# Shaping a nanobody against a DUF6794 protein

The target is a DUF6794 domain-containing protein from a Methylobacteriaceae bacterium, and the sequence used may be a single domain of it. The site is mostly helical, includes a short loop, and mixes hydrophobic, polar and charged side chains.

Target sequence: MMESEARFEIEELVEKLTPEDRKLLRDMSESELIQLHLGYGMWLRNQFRRGELPHLFKSCSARIRSEDRSFDAISTVAIREIWLHIRAAR

Starting binder, a nanobody of 126 residues: QVQLVESGGGLVQAGGSLRLSCAASGRSLSNYIVGWFRQAQGKEREFVATIDPSGRYTYYTNSVKGRFTISRDDATNTVYLQMNSLKPEDTAIYYCAADNDEINARVVLPSGYDYWGQGTQVTVSS

Predicted starting complex, target first:
Amino acid sequence: MMESEARFEIEELVEKLTPEDRKLLRDMSESELIQLHLGYGMWLRNQFRRGELPHLFKSCSARIRSEDRSFDAISTVAIREIWLHIRAAR
Amino acid sequence: QVQLVESGGGLVQAGGSLRLSCAASGRSLSNYIVGWFRQAQGKEREFVATIDPSGRYTYYTNSVKGRFTISRDDATNTVYLQMNSLKPEDTAIYYCAADNDEINARVVLPSGYDYWGQGTQVTVSS
Repeated sequence: MMESEARFEIEELVEKLTPEDRKLLRDMSESELIQLHLGYGMWLRNQFRRGELPHLFKSCSARIRSEDRSFDAISTVAIREIWLHIRAAR
Repeated sequence: QVQLVESGGGLVQAGGSLRLSCAASGRSLSNYIVGWFRQAQGKEREFVATIDPSGRYTYYTNSVKGRFTISRDDATNTVYLQMNSLKPEDTAIYYCAADNDEINARVVLPSGYDYWGQGTQVTVSS
């Protein structure tokens, strides 16, 4: 699995967010991330269904420790990874 | 392009129930996230509940969890807010709002919604 290609996909996603949305996500606590599941998470799940973010999809799928491989579970991992990226200087 | 009209508000005693309706015209809501917001006199509009297009995912503000239920019926192009165990602090104008943007990180904020109804008054007396 190509970790660097998944990170590149995250970087492109973050760049498409407005500065206001990046600040909103940066200021969210982990417990608030479930709020993203409806709007942004819905859009992400559709991207995954269309094959549009294949490396992020594969990377997040590999990180799930349960048997739940649904798009819901995968997008939850993806949202957290995007959020961590926004909060990190790296 | 989508028009939203709320109904079902009124005066009700504390402990009572109301069901609000948000009827849409112009476009089907089948691809829309829909939220309910409320505004008490002298306060800012606050988030109440939201439901995704599939109806599978809902989110509620803490003060209404267990008392309010958001639901959707795409066949009638209507979203509902069932409000049970009403309290005087639930008194407000209730607004229906909708959005179909591809990327929306603001589902608990008024700025996350492009389309709004005119509001319906809910008054809960003790």

Residues are numbered sequentially along each chain, not by an antibody scheme. All structures and outcomes here are computed predictions rather than measurements, and real binding may differ.

## CDR2 and CDR3 around the target's loop

What happens when CDR2 takes p.Tyr57Leu and p.Thr58Ile together? Binder Tyr57 lies against target His37, Leu38 and Asp72 and hydrogen-bonds to that aspartate, while binder Thr58 only grazes Leu38.

The variant is predicted to bind far worse than the start and is dropped. It cannot be placed reliably on the target. Losing the tyrosine's ring and hydroxyl is a plausible cause, but the edits are not separated here.

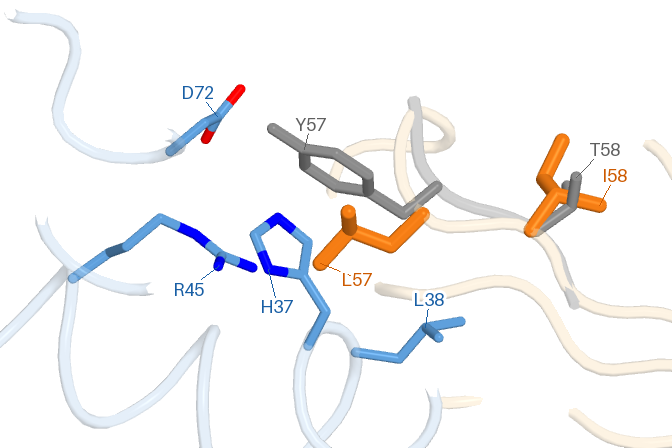
The p.Tyr57Leu and p.Thr58Ile variant is laid onto the earlier pose, with old side chains gray, new ones orange, and target His37, Leu38, Arg45 and Asp72 blue. Throughout, dashed lines are the polar contacts of just the one model drawn; a bond that most other predictions lack is treated as absent in the text.

In CDR3, Ala105 makes faint contact with target Leu24, Leu25 and Leu36. How does p.Ala105Leu fare?

Predicted affinity increases, and this becomes the best design so far. The leucine settles among target Leu17, Leu25, Leu36 and Tyr40, probably filling a hydrophobic hollow that alanine's methyl group leaves partly empty.

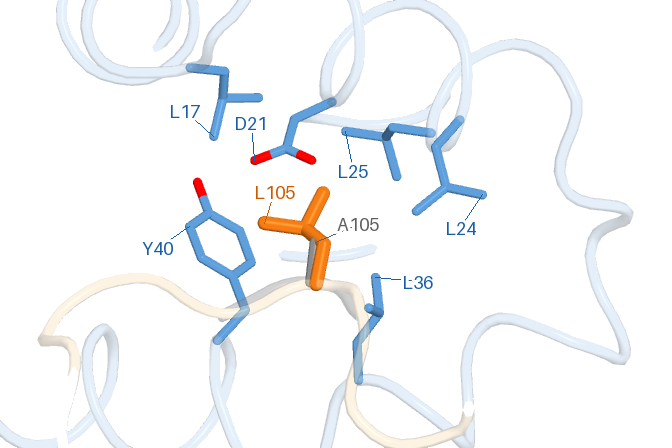
The edit p.Ala105Leu is shown among target Leu17, Asp21, Leu24, Leu25, Leu36 and Tyr40.

Binder Tyr57 now rests against target Leu38, Arg45 and Asp72, still hydrogen-bonded to Asp72. What does p.Tyr57Ser do?

It brings a predicted loss, so tyrosine stays. Serine keeps only the Leu38 contact, and binder Arg56 loses its salt bridge to target Asp72. A hydroxyl alone seems insufficient without the ring that carries it across the gap.

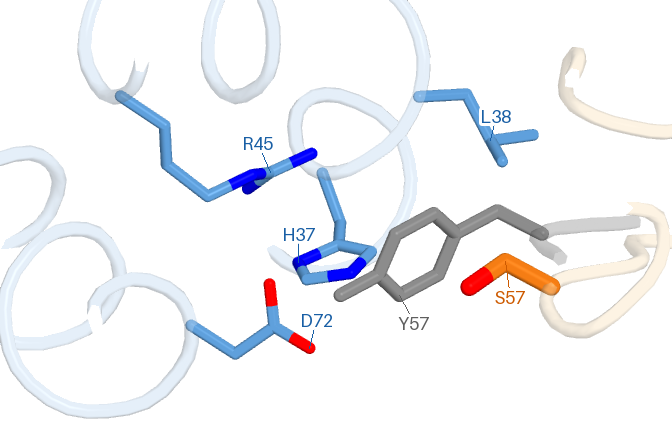
The edit p.Tyr57Ser appears beside target His37, Leu38, Arg45 and Asp72.

The backbone of CDR3 Asn104 hydrogen-bonds to the backbone of target Tyr40. What follows from p.Asn104Thr?

The modelled interaction gets much weaker, and the edit is discarded. The hydrogen bond survives, but binder Leu105 loses touch with target Leu17. These contacts hardly explain so large a change. Threonine branches close to the backbone and may distort the loop.

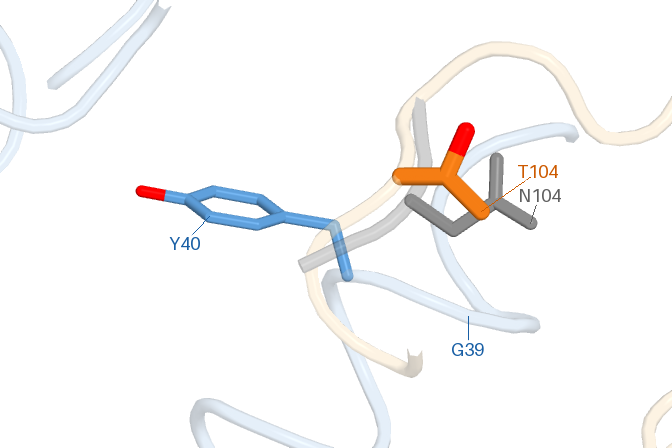
The edit p.Asn104Thr is drawn with target Gly39 and Tyr40.

How does the design respond to p.Thr58Leu, at a CDR2 position that just brushes target Leu38?

Predicted affinity is essentially unchanged, and threonine is retained. Leucine finds no lasting contact with the target, although binder Arg56 gains packing against target Asp72. This tolerance suggests that the earlier paired loss came mainly from position 57, though isoleucine at 58 is untested alone.

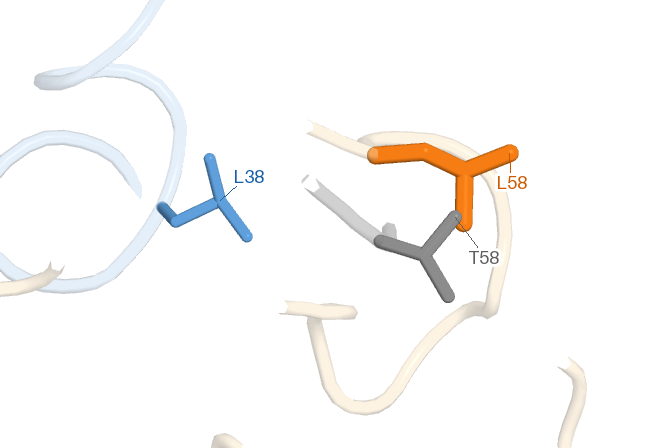
The edit p.Thr58Leu is shown near target Leu38.

CDR2 Tyr59 leans on target Ile34 and Gln35. What is the effect of p.Tyr59Asp?

The result is a large predicted loss, and Tyr59 remains. No dependable arrangement of the complex emerges. Aspartate probably cannot cover the surface that the ring does, and its charge would be costly to bury.

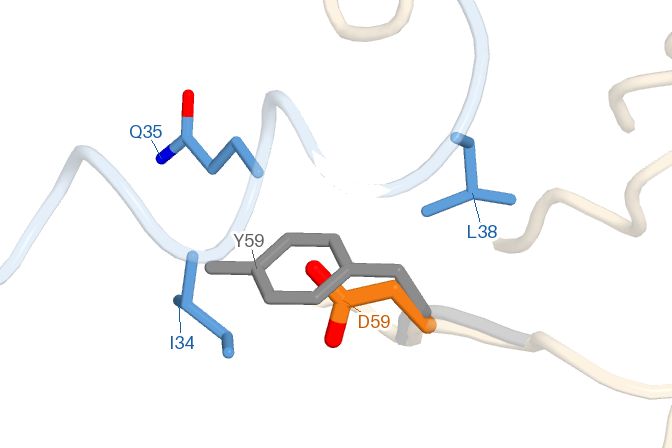
The p.Tyr59Asp variant is laid onto the earlier pose beside target Ile34, Gln35 and Leu38.

Binder Thr50, also in CDR2, sits against target Leu38. Where does p.Thr50Arg leave the design?

It comes out far behind in the prediction and is set aside. Its position on the target is uncertain, so no new contacts can be described. A long, charged side chain may not fit beside the hydrophobic Leu38.

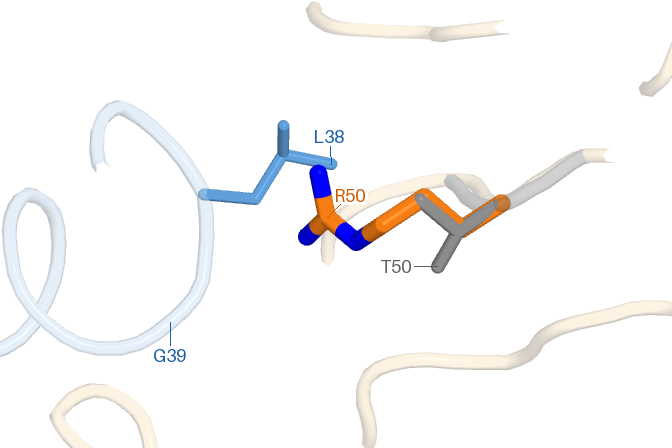
The p.Thr50Arg variant is laid onto the earlier pose near target Leu38 and Gly39.

What about p.Val107Tyr, at a CDR3 valine that lightly contacts target Gln35 and Gly39?

Predicted affinity decreases sharply, so valine stays. The prediction settles on no trustworthy binding geometry. The ring may crowd the target's loop, since light contact need not mean spare room.

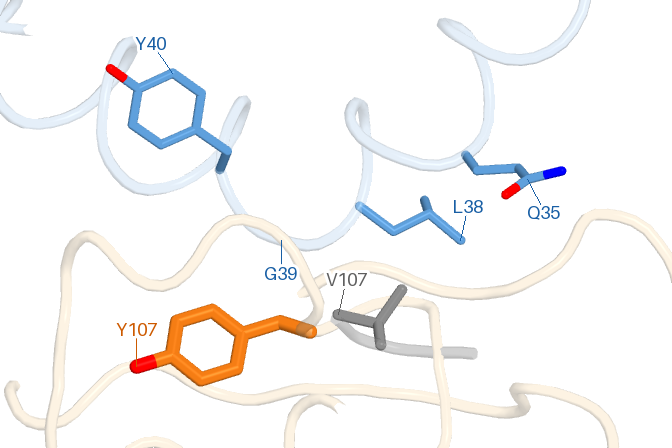
The edit p.Val107Tyr is shown with target Gln35, Leu38, Gly39 and Tyr40.

## The helical surfaces on either side of the loop

CDR2 Gly55 has no consistent partner on the target, while CDR3 Asn104 makes its backbone bond to target Tyr40. What comes of combining p.Gly55Glu with p.Asn104Thr?

This variant is predicted to bind far worse, cannot be placed with confidence, and is not kept. Because p.Asn104Thr alone gives a large predicted loss, it could account for the result, which says little about the glutamate.

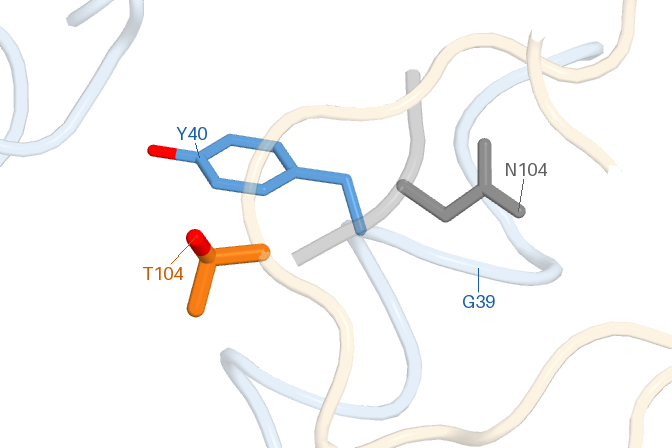
The edit p.Asn104Thr is shown by target Gly39 and Tyr40, with the variant laid onto the earlier pose.

Suppose p.Gly55Glu is paired with p.Leu105Ile. Binder Gly55 offers no regular contact, and binder Leu105 touches target Leu17, Leu25, Leu36 and Tyr40. How does this pair fare?

It comes out ahead in the prediction, and both edits enter the best design so far. Binder Glu55 forms salt bridges with target Arg45 and Arg49, while binder Ile105 meets target Asp21, Leu24, Leu36 and Tyr40. The glutamate also lies near the like charge of target Asp72, which loses its salt bridge with binder Arg56. The new charge pairs may outweigh those costs, but neither edit can be credited alone.

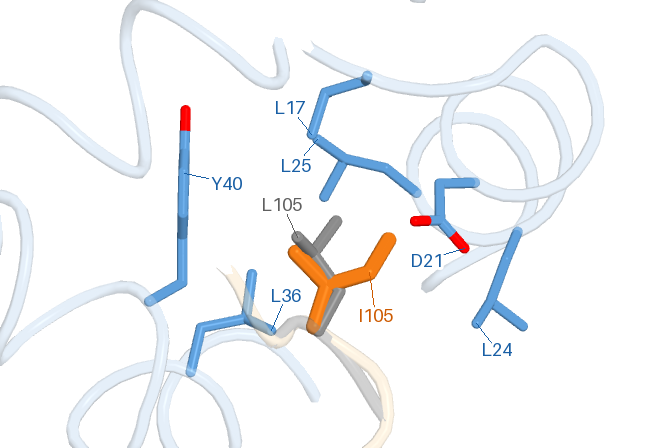
The edit p.Leu105Ile appears among target Leu17, Asp21, Leu24, Leu25, Leu36 and Tyr40.

In this design, binder Thr50 only skims target Leu38. What does p.Thr50Ile change?

The modelled interaction gets weaker, and threonine is kept. Isoleucine makes fuller contact with Leu38, so the contacts do not explain the loss. Taken with the arginine variant, this suggests that position 50 suits a small side chain, or threonine's hydroxyl in particular.

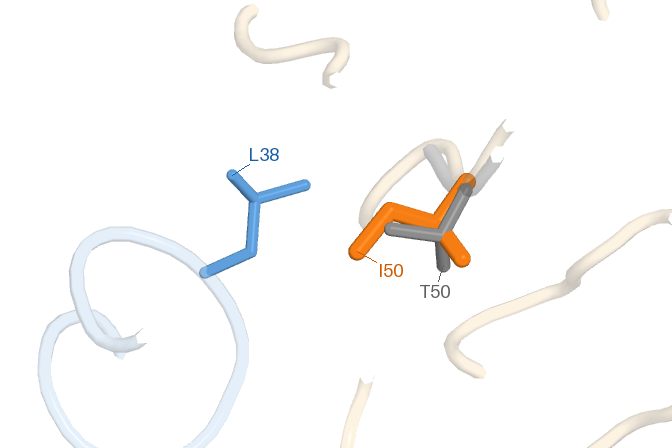
The edit p.Thr50Ile is drawn next to target Leu38.

CDR3 Ile103 lies against target Lys16, Tyr40 and Trp43. What results from p.Ile103Arg?

There is a predicted gain, making this the best design so far. Arginine keeps the Tyr40 and Trp43 contacts and gives up Lys16, while binder Val107 comes to rest on target Leu38. Arginine's flat, positive end can interact favorably with aromatic rings, which may help here, as may a small shift of CDR3.

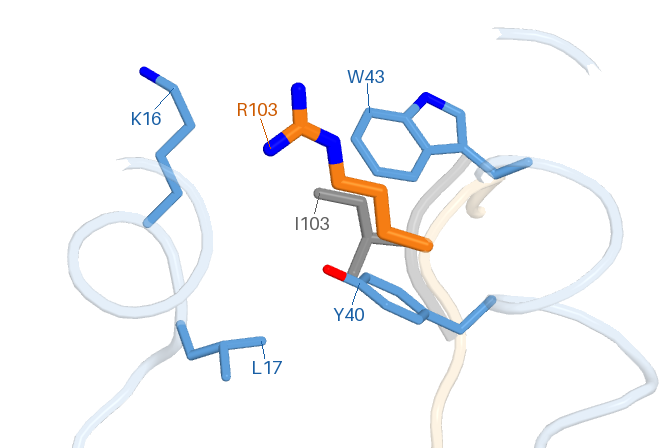
The edit p.Ile103Arg is shown with target Lys16, Leu17, Tyr40 and Trp43.

## Contacts around target Gln35 and Leu38

Binder Tyr57 contacts target His37, Leu38 and Asp72, with a hydrogen bond to the last. Binder Arg106 forms a salt bridge with target Asp21 and lies along target Leu24. What do p.Tyr57Arg and p.Arg106Asn do together?

Predicted affinity falls steeply, and neither edit is carried forward. Binder Arg57 pairs with target Asp72 but approaches the positive target Arg45. Binder Asn106 hydrogen-bonds to target Gln35 and touches target Leu36. Elsewhere, binder Asp52, Tyr59 and Ile105 lose their respective links to target Gly39, Gln35 and Leu36. The new polar contacts apparently fail to repay the wider disruption, though each edit's share is unknown.

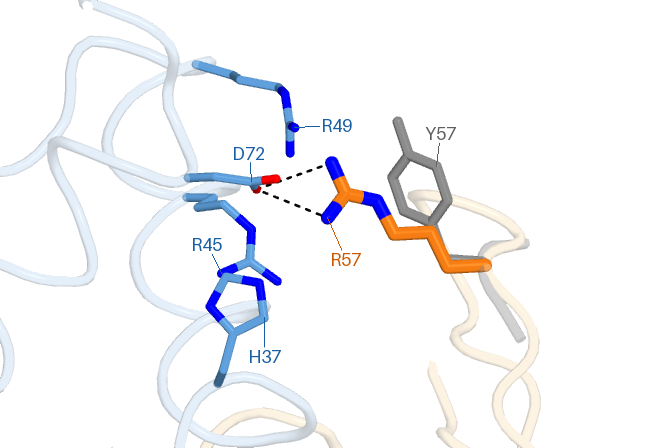
The edit p.Tyr57Arg is shown with target His37, Arg45, Arg49 and Asp72, with the old binder laid onto the new pose.

Binder Tyr59 now covers target Gln35 and Leu38, and binder Arg103 lies on target Tyr40 and Trp43. How does a variant with p.Tyr59Thr and p.Arg103Thr compare?

It is predicted to bind much worse and is dropped. Binder Thr59 keeps Leu38 but loses Gln35, while binder Thr103 still reaches both aromatic residues. The shorter side chains probably bury less surface. That fits the earlier aspartate at 59, but either edit could contribute.

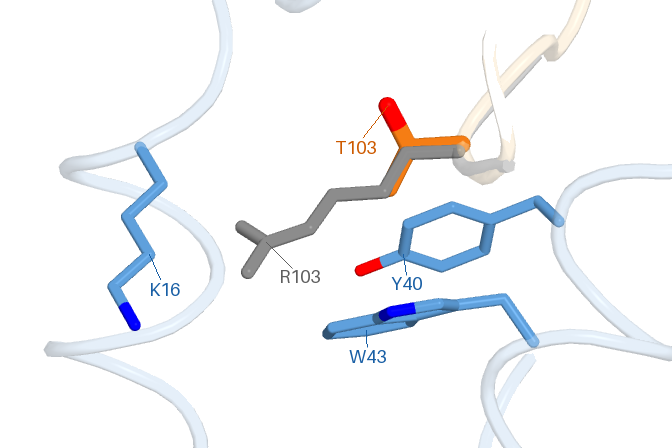
The edit p.Arg103Thr appears beside target Lys16, Tyr40 and Trp43.

CDR3 Val108 rests on target Gln35. What happens with p.Val108Gln?

The predicted loss is large, so valine remains. Glutamine keeps the contact and adds a hydrogen bond to Gln35. However, binder Ile33 and Glu55 part from target Leu38 and Met42 respectively, and binder Asp52 loses its hydrogen bond to the backbone of target Gly39. Accommodating the longer side chain may shift the whole binder.

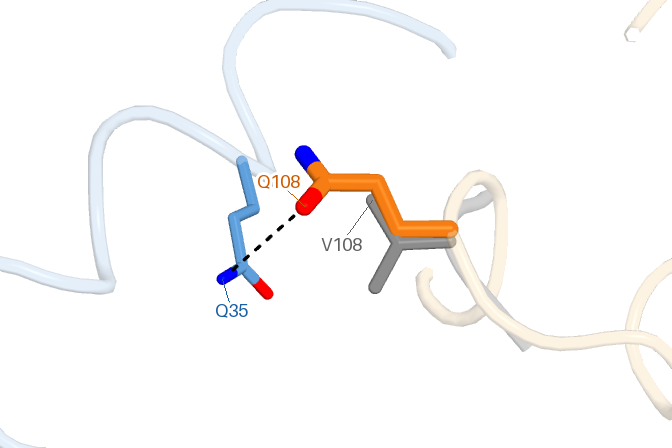
The edit p.Val108Gln is drawn with target Gln35.

In CDR1, Ile33 touches target Leu38. What is the effect of p.Ile33Val?

The variant comes out behind in the prediction and is not adopted. Valine holds no stable contact with the target. Binder Glu55 and Tyr59 lose target Met42 and Leu38 respectively, while binder Tyr57 and Arg103 pick up target Arg45 and Lys16. Isoleucine's extra carbon seems necessary to reach Leu38.

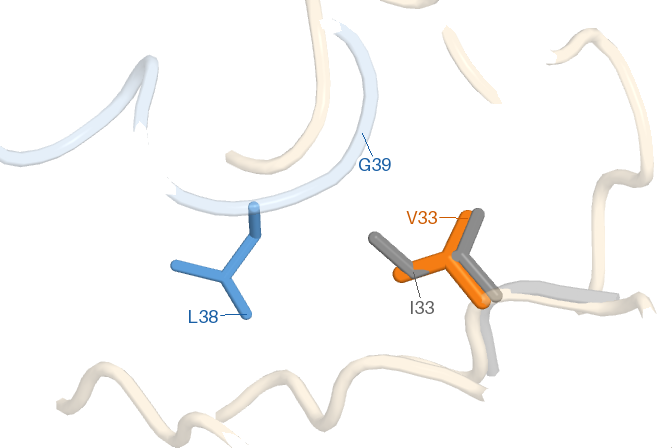
The edit p.Ile33Val is shown near target Leu38 and Gly39.

## The whole interface

The best design overall carries p.Gly55Glu, p.Ile103Arg and p.Ala105Ile relative to the start. It is predicted to bind far better than the starting nanobody, and its interface is modelled with confidence.

Final sequence: QVQLVESGGGLVQAGGSLRLSCAASGRSLSNYIVGWFRQAQGKEREFVATIDPSERYTYYTNSVKGRFTISRDDATNTVYLQMNSLKPEDTAIYYCAADNDERNIRVVLPSGYDYWGQGTQVTVSS

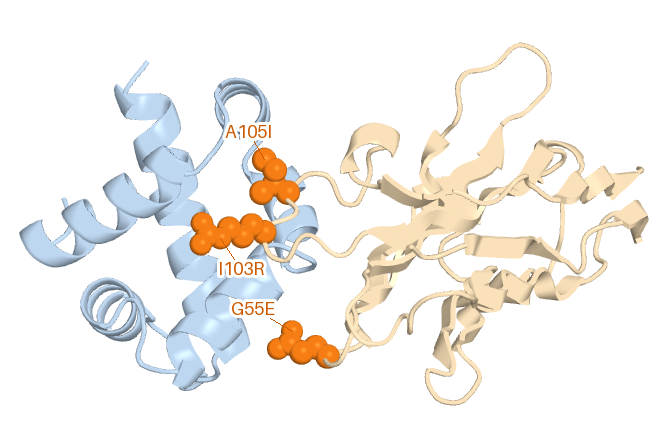
The final complex is shown with the target pale blue, the binder pale orange, and side chains that differ from the start as orange spheres.

The predictions favor a binder that closely surrounds target Leu38, using Ile33, Asp52, Val107 and the tyrosines at 57 and 59, with Tyr57 also hydrogen-bonding to target Asp72. Binder Asp52 and Asn104 hold the target's backbone at Gly39 and Tyr40.

On the helices, they favor leucine or isoleucine at binder position 105, against target Leu36 and Tyr40, and arginine at 103, against target Tyr40 and Trp43. The favored design also matches charges, with binder Arg106 facing target Asp21 and binder Glu55 facing target Arg45 and Arg49, although the glutamate's predicted benefit is seen only alongside Ile105.

The predictions argue against shortening binder Ile33, replacing either tyrosine, enlarging Thr50, Val107 or Val108, or putting threonine at 104. An added hydrogen bond or salt bridge is not favored when it comes at the expense of the fit around the target's loop.